User: How can a nanobody cover a patch of greasy aromatic rings while satisfying the charges and backbone groups around it? The target is a peptidylprolyl isomerase from Trypanozoon.

Target: MPLQYDIITKGTGPCPKAGDSVTVRAAGFFPDGRIFWPAKGGTESFSFRVGLGHVIRGWDEAVLQMPLGEKAKIAMTSEYAYGTKGFPEWGIEPGASLVFEMELVAIN

Starting nanobody: QVQLVESGGGLVQAGGSLRLSCAASGRTDRIMLIGWFRQAPGKEREIVGAISWNGASAYYADSVRGRVTISRDYAQNTVYLQMNSLKPEDTAVYYCAALVSPAAPDPTEPSNYDYWGQGTQVTVSS

Predicted starting complex, target first:
Amino acid sequence: MPLQYDIITKGTGPCPKAGDSVTVRAAGFFPDGRIFWPAKGGTESFSFRVGLGHVIRGWDEAVLQMPLGEKAKIAMTSEYAYGTKGFPEWGIEPGASLVFEMELVAIN
Amino acid sequence: QVQLVESGGGLVQAGGSLRLSCAASGRTDRIMLIGWFRQAPGKEREIVGAISWNGASAYYADSVRGRVTISRDYAQNTVYLQMNSLKPEDTAVYYCAALVSPAAPDPTEPSNYDYWGQGTQVTVSS
């Protein structure tokens, strides 16, 4: 499965629509559980406009289906992340799968 | 919030060297990368290079290949851009920027950087 979505805390609000400004709290992990972001550990807030390619594909697709208030673990293959190019500056090798813990905390 | 202040710009003769500094303050624990960018008159802002906040890896644009080095002073939360063999075409305002996004698709694109310094002028004379 290129994108796996496992609910941690079920959200009750609406899902965002493409073009909405959203705020998520997130942490990024390699498949072995090592955190690559945030550097200090834990989670960090980040705002972006969803569905416009301003973030990697896995984020756009996961957040569009995420109800406000939901927290989930999202596993993605490289096609949904950084592809065959990777992101070596963050230690993300070509072809790497990634896992994000993500909570949708605000729409707009 | 992250705040960035560049320093070290000035006038230098072609062939010379210059070291720029980028002092970071505030929520520096959020930083993924520090990027150095430059903007020459009439041109778009372009990447010079970037360093991961932990200092483990660096990227350099082809236009400065072999002439620049980016390093970090962990004690002072400062990133340096060492520029050697300077040419008149290196004349620009130089900016440091912080990327804090965990999902930015391209670290060479200025629009993916969240915080910017005010810039420091570098002028290379013949």

Advisor: It needs shapes that fit the rings, and partners for any polar groups it buries. All structures and outcomes here are computed predictions, not laboratory measurements. Numbering runs sequentially along each chain, without an antibody scheme, and each candidate is compared with the parent, the best design so far.

User: How should a candidate with A104W and P107I rank?

Advisor: Below the parent in predicted binding. Both swaps add bulk to CDR3, but neither design docks convincingly, so contacts offer no explanation.

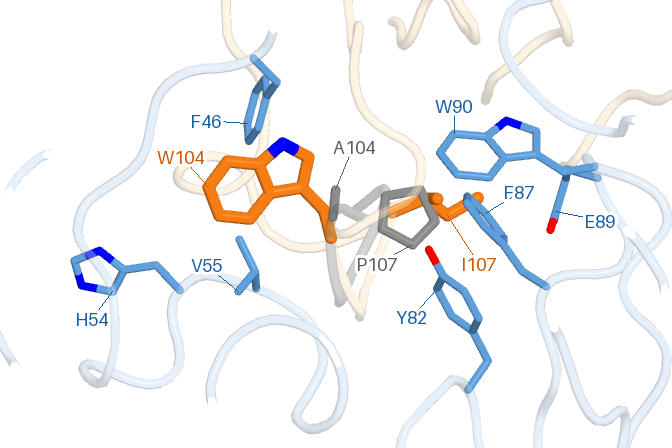
A104W and P107I near target Tyr82 and Phe87, with old side chains gray, new ones orange and target residues blue. The close-ups each come from a single predicted structure, whose polar contacts are dashed; the text counts only contacts that most of the models share.

User: Does P102M leave predicted binding better or worse?

Advisor: Worse. A flexible methionine replaces a rigid CDR3 proline, and the placement stays uncertain.

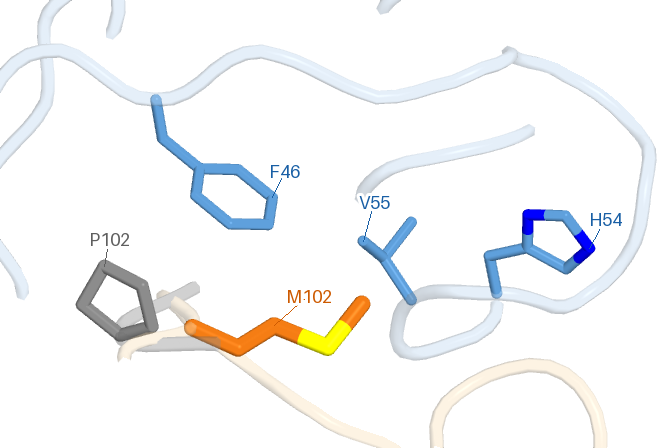
P102M near target Phe46, His54 and Val55, with the old binder superimposed.

User: What do Y59L and S101G do?

Advisor: They weaken predicted binding. CDR2 loses an aromatic ring and CDR3 a hydroxyl, with no reliable pose to show which matters.

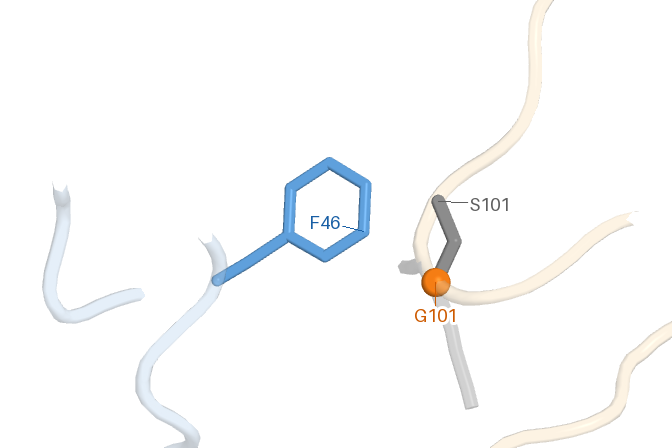
S101G beside target Phe46.

User: Would A104M beat the parent?

Advisor: Probably not; it is predicted to fall short. This longer CDR3 side chain also leaves the docking unresolved.

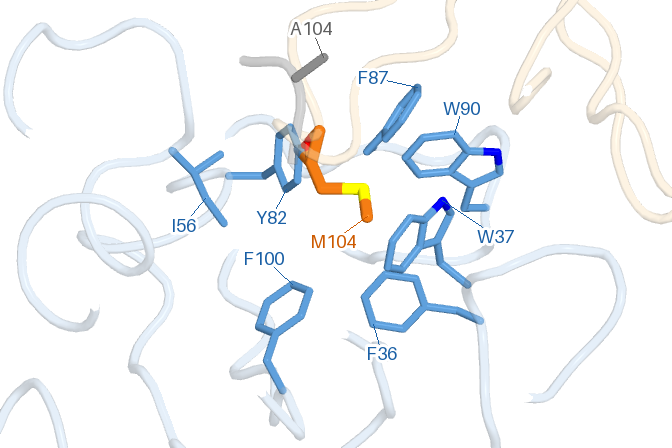
A104M near target Trp37, Ile56 and Tyr82.

User: Would L99F be a step backward?

Advisor: Yes, modelled binding worsens. An aromatic ring early in CDR3 brings no settled interface, and the starting sequence remains the parent.

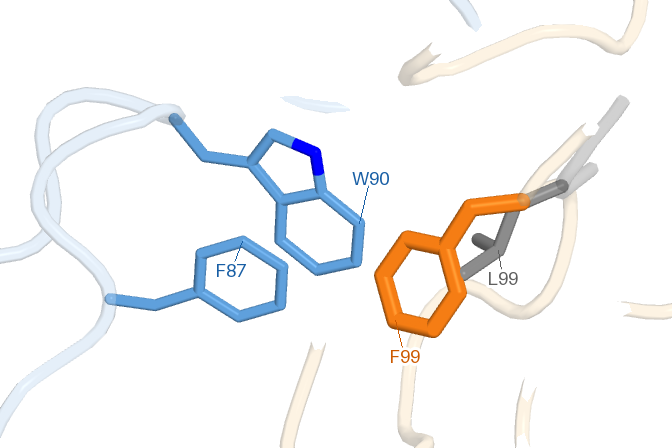
L99F beside target Phe87 and Trp90.

User: Where do R30K and V100F rank together?

Advisor: Above the parent in predicted binding, so both carry forward. A credible pose appears, with Lys30 in CDR1 forming a salt bridge to target Glu44, while Phe100 in CDR3 only grazes target Phe46. Neither swap can be credited alone.

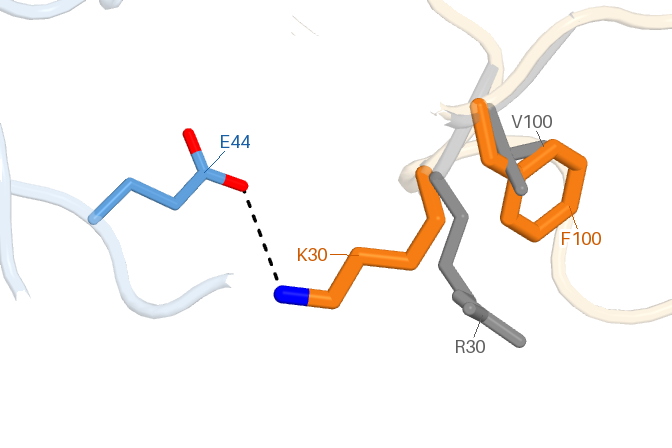
R30K and V100F, with target Glu44 and the old binder superimposed.

User: Better or worse with M32R and S101N?

Advisor: Better, by prediction, and this becomes the parent. Arg32 in CDR1 lies against target Trp37 and Trp90 as methionine did, offering a positive charge that suits aromatic faces. Asn101 keeps serine's contact with target Phe46 and adds a hydrogen bond to the target's His54 backbone.

Together they apparently outweigh the losses: Lys30's salt bridge, binder Ser57's hydrogen bond to the target's Pro88 backbone, and binder Pro102's packing on target Trp59.

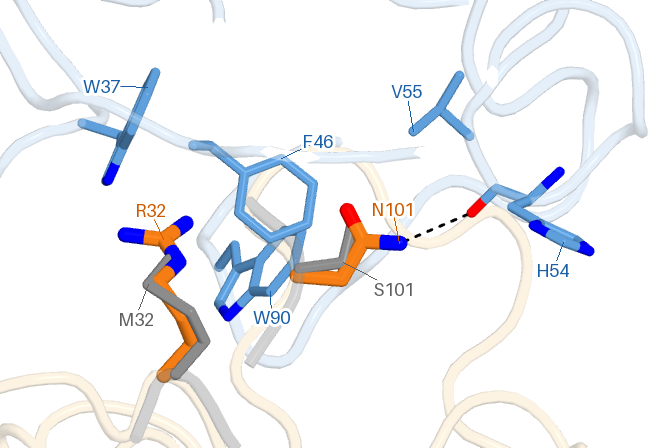
S101N and M32R among target Trp37, Phe46, His54 and Trp90.

User: What happens with Y59K and N101Y?

Advisor: Predicted binding weakens sharply. In the parent, Tyr59 rests on target Glu89 and Asn101 bonds to the target backbone; the candidate has no dependable pose. Tyrosine may be too large for asparagine's place, though the lysine could also be responsible.

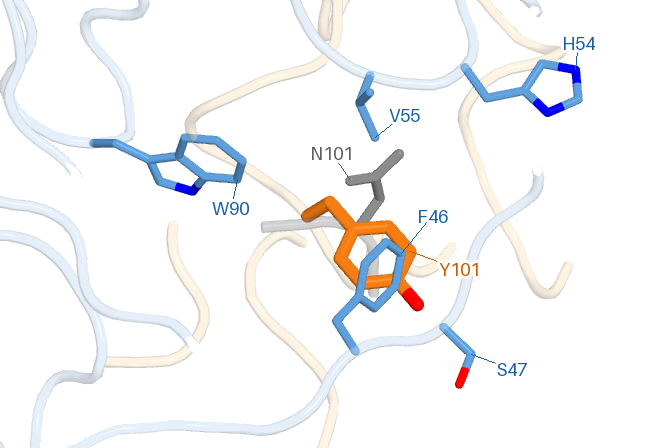
N101Y near target Phe46 and His54, overlaid on the parent's pose.

User: Would K30R with S52A outdo the parent?

Advisor: Probably not; they come out about even in the predictions, so the parent stays. Arg30 turns lysine's faint contact with target Glu44 into packing and a salt bridge. Ala52 in CDR2 skims target Glu89 and Trp90, as serine did. An extra charge pair need not help, perhaps because water competes for it.

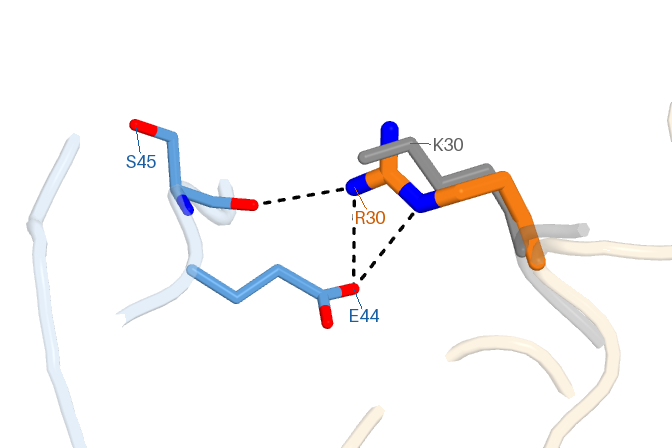
K30R beside target Glu44 and Ser45.

User: Are R32M and P107V a setback?

Advisor: Yes, predicted binding declines. Met32 still meets both target tryptophans, but without a charge. Val107 keeps proline's contact with target Phe87 and loses Glu89.

Elsewhere, binder Ser57 and Leu99 stop packing on target Glu89 and Trp90, respectively. Lys30 regains its salt bridge, and hydrogen bonds link Ser57 to the target's Glu89 backbone and the binder's Pro102 backbone to target Tyr82, but these seem not to compensate.

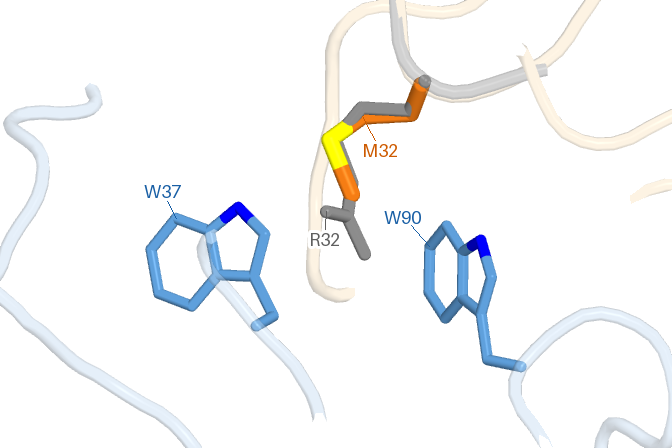
R32M against target Trp37 and Trp90.

User: How does N101D with P105V compare?

Advisor: Far below the parent in predicted binding. The parent's Pro105 sits against target His54 and Val55, while this candidate has no trustworthy placement. Aspartate lacks asparagine's hydrogen bond donor and valine lacks proline's rigidity; either could matter.

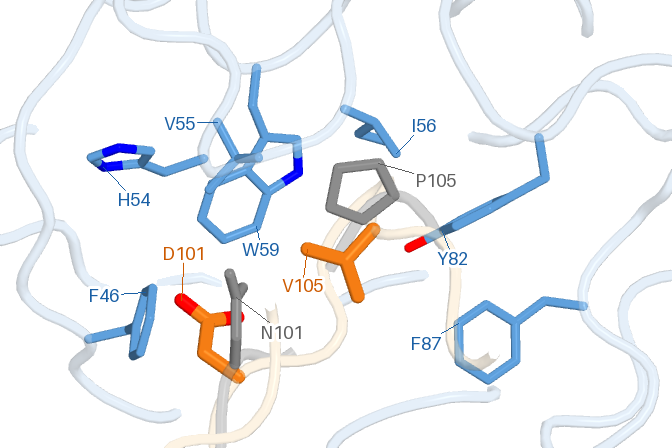
P105V and N101D near target Phe46, His54 and Val55, overlaid on the parent's pose.

User: Do K30R and P105Y make things better or worse?

Advisor: Much worse, according to the prediction, and the pose becomes uncertain. Arg30 was tolerated alongside S52A, so suspicion falls on the bulky tyrosine replacing proline against target His54 and Val55.

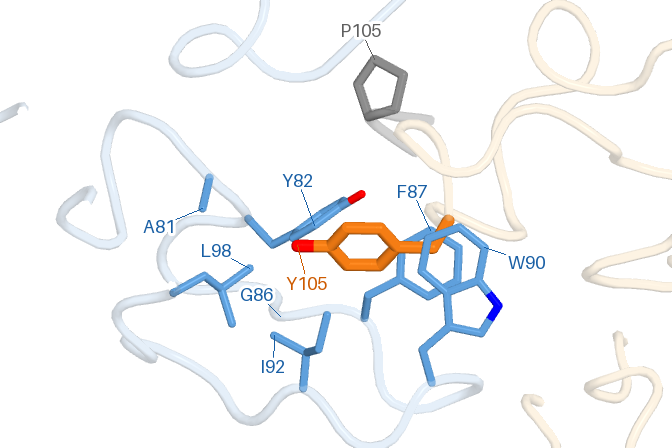
P105Y with target Tyr82, Phe87 and Trp90, overlaid on the parent's pose.

User: What is the effect of Y59F and P102L?

Advisor: A steep fall in predicted binding. The parent's Pro102 nestles against target Trp37 and Phe46, and its Tyr59 against Glu89, but the candidate finds no clear seat. Losing proline's shape seems more disruptive than losing a hydroxyl, although this pair cannot separate them.

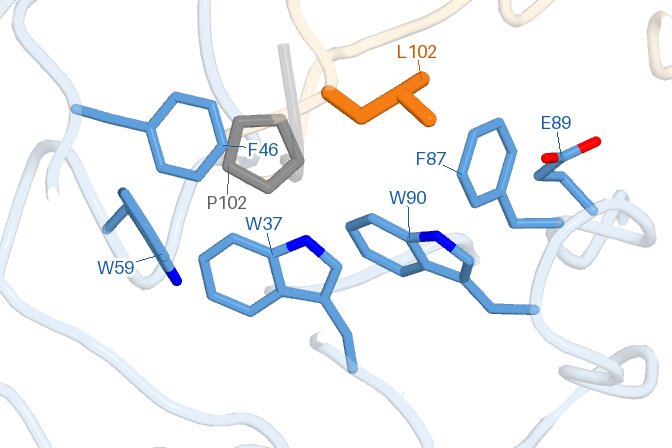
P102L near target Trp37, Phe46 and Trp59.

User: If built, would S52F with A103T beat the parent?

Advisor: Probably not; it is expected to fall far short. The parent's Ala103 tucks against target Val55 and Trp59, with a backbone-to-backbone hydrogen bond to Ile56. The candidate no longer docks reliably. Branched threonine may crowd that spot, or Phe52 may crowd target Glu89 and Trp90, which serine only brushed.

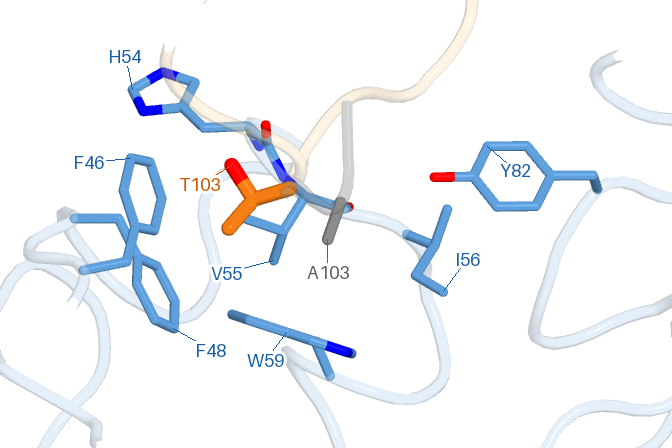
A103T near target Val55, Ile56 and Trp59, overlaid on the parent's pose.

User: Would E109Y lose ground?

Advisor: Yes, in predicted binding. Glu109 in CDR3 has no lasting target contact, whereas tyrosine reaches target His54. However, binder Ser57 and Pro107 both stop packing on target Glu89, suggesting that a gain on one side costs the fit on the other.

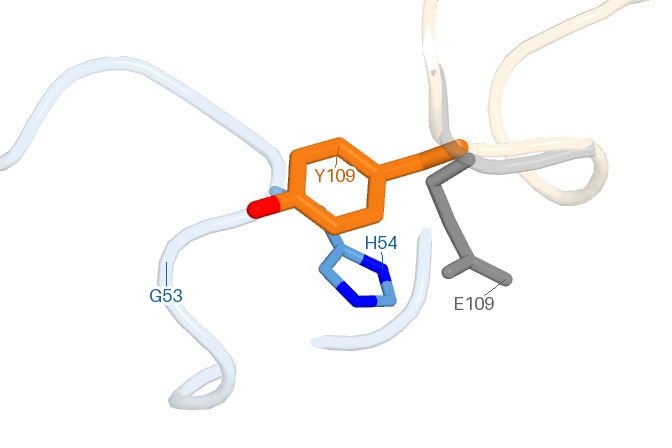
E109Y beside target Gly53 and His54, with the old binder superimposed.

User: Where would L33I rank?

Advisor: Below the parent, as modelled. In CDR1, Ile33 retains leucine's contacts with target Phe87 and Glu89 and adds Trp90, while binder Ser57 gains a hydrogen bond to the target's Pro88 backbone. Yet binder Leu99 loses its packing on Trp90, so the shifted branch may displace a better contact.

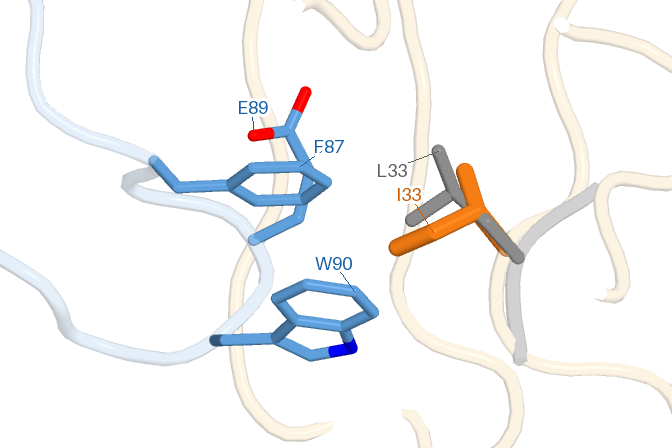
L33I against target Phe87, Glu89 and Trp90.

User: Is Y59H for better or worse?

Advisor: Far better in predicted binding, making it the new parent. Tyrosine leaned on target Glu89; histidine fits against both Pro88 and Glu89. Binder Lys30 recovers its salt bridge to target Glu44, and the binder's Arg32 backbone gains a hydrogen bond to target Trp90. The smaller polar ring may let the whole nanobody settle more snugly.

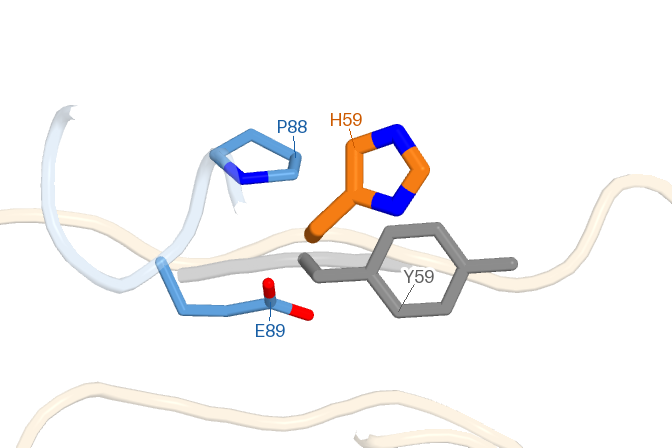
Y59H against target Pro88 and Glu89.

User: What do P102L and A104S do?

Advisor: They greatly weaken predicted binding. In the parent, Pro102 contacts target Trp37 and Phe46, and the Ala104 backbone hydrogen-bonds to target Tyr82. The candidate has no convincing pose. Both candidates carrying P102L fare badly, which points toward the proline without clearing serine.

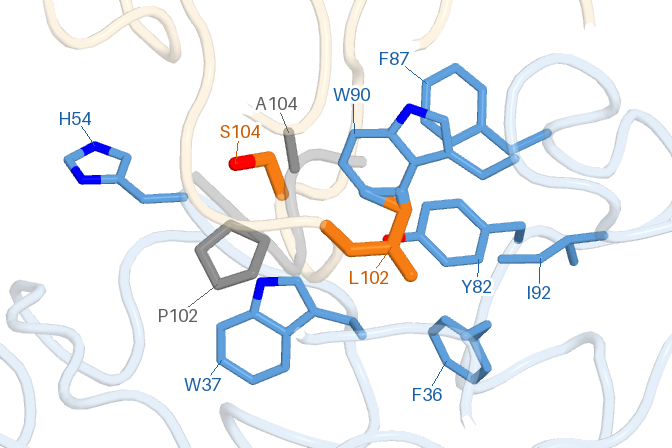
P102L and A104S near target Trp37, Tyr82 and Phe87.

User: Which design comes out best overall?

Advisor: The one carrying R30K, M32R, Y59H, V100F and S101N. Its modelled interface is confident, and its predicted binding is far better than the start's.

Final nanobody: QVQLVESGGGLVQAGGSLRLSCAASGRTDKIRLIGWFRQAPGKEREIVGAISWNGASAHYADSVRGRVTISRDYAQNTVYLQMNSLKPEDTAVYYCAALFNPAAPDPTEPSNYDYWGQGTQVTVSS

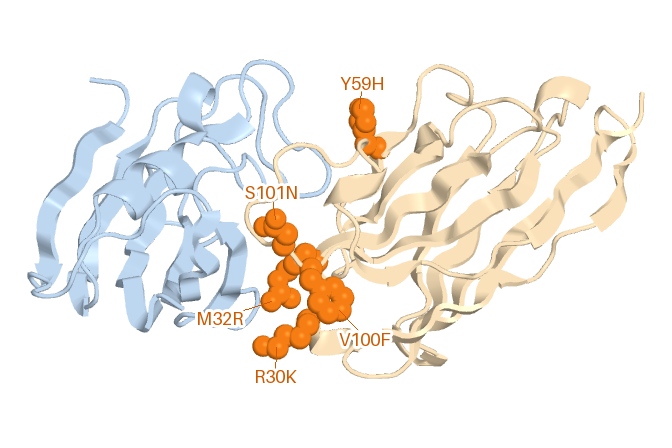
The final complex, with the target pale blue, the binder pale orange and side chains changed from the start as orange spheres.

User: What does this target want from a binder?

Advisor: The predictions favor a compact CDR3. Binder Asn101 offers a neutral amide to the target's His54 backbone. Pro102, Ala103 and Pro105 fit small nonpolar shapes against target Trp37, Phe46, Trp59, His54 and Val55, while the backbones of binder Ala103 and Ala104 bond to target Ile56 and Tyr82.

They also favor positive side chains at binder positions 30 and 32, both pairing with target Glu44, with Arg32 also lying against the target's Trp37 and Trp90. The target loop from Phe87 to Trp90 suits nonpolar Leu33, Leu99 and Pro107, small Ala50 and Ser57, and especially the compact polar ring of His59.

They argue against replacing the CDR3 prolines, enlarging binder residues 101 to 105, or adding contacts at the expense of packing on target Glu89 and Trp90, though much of that evidence comes from paired swaps.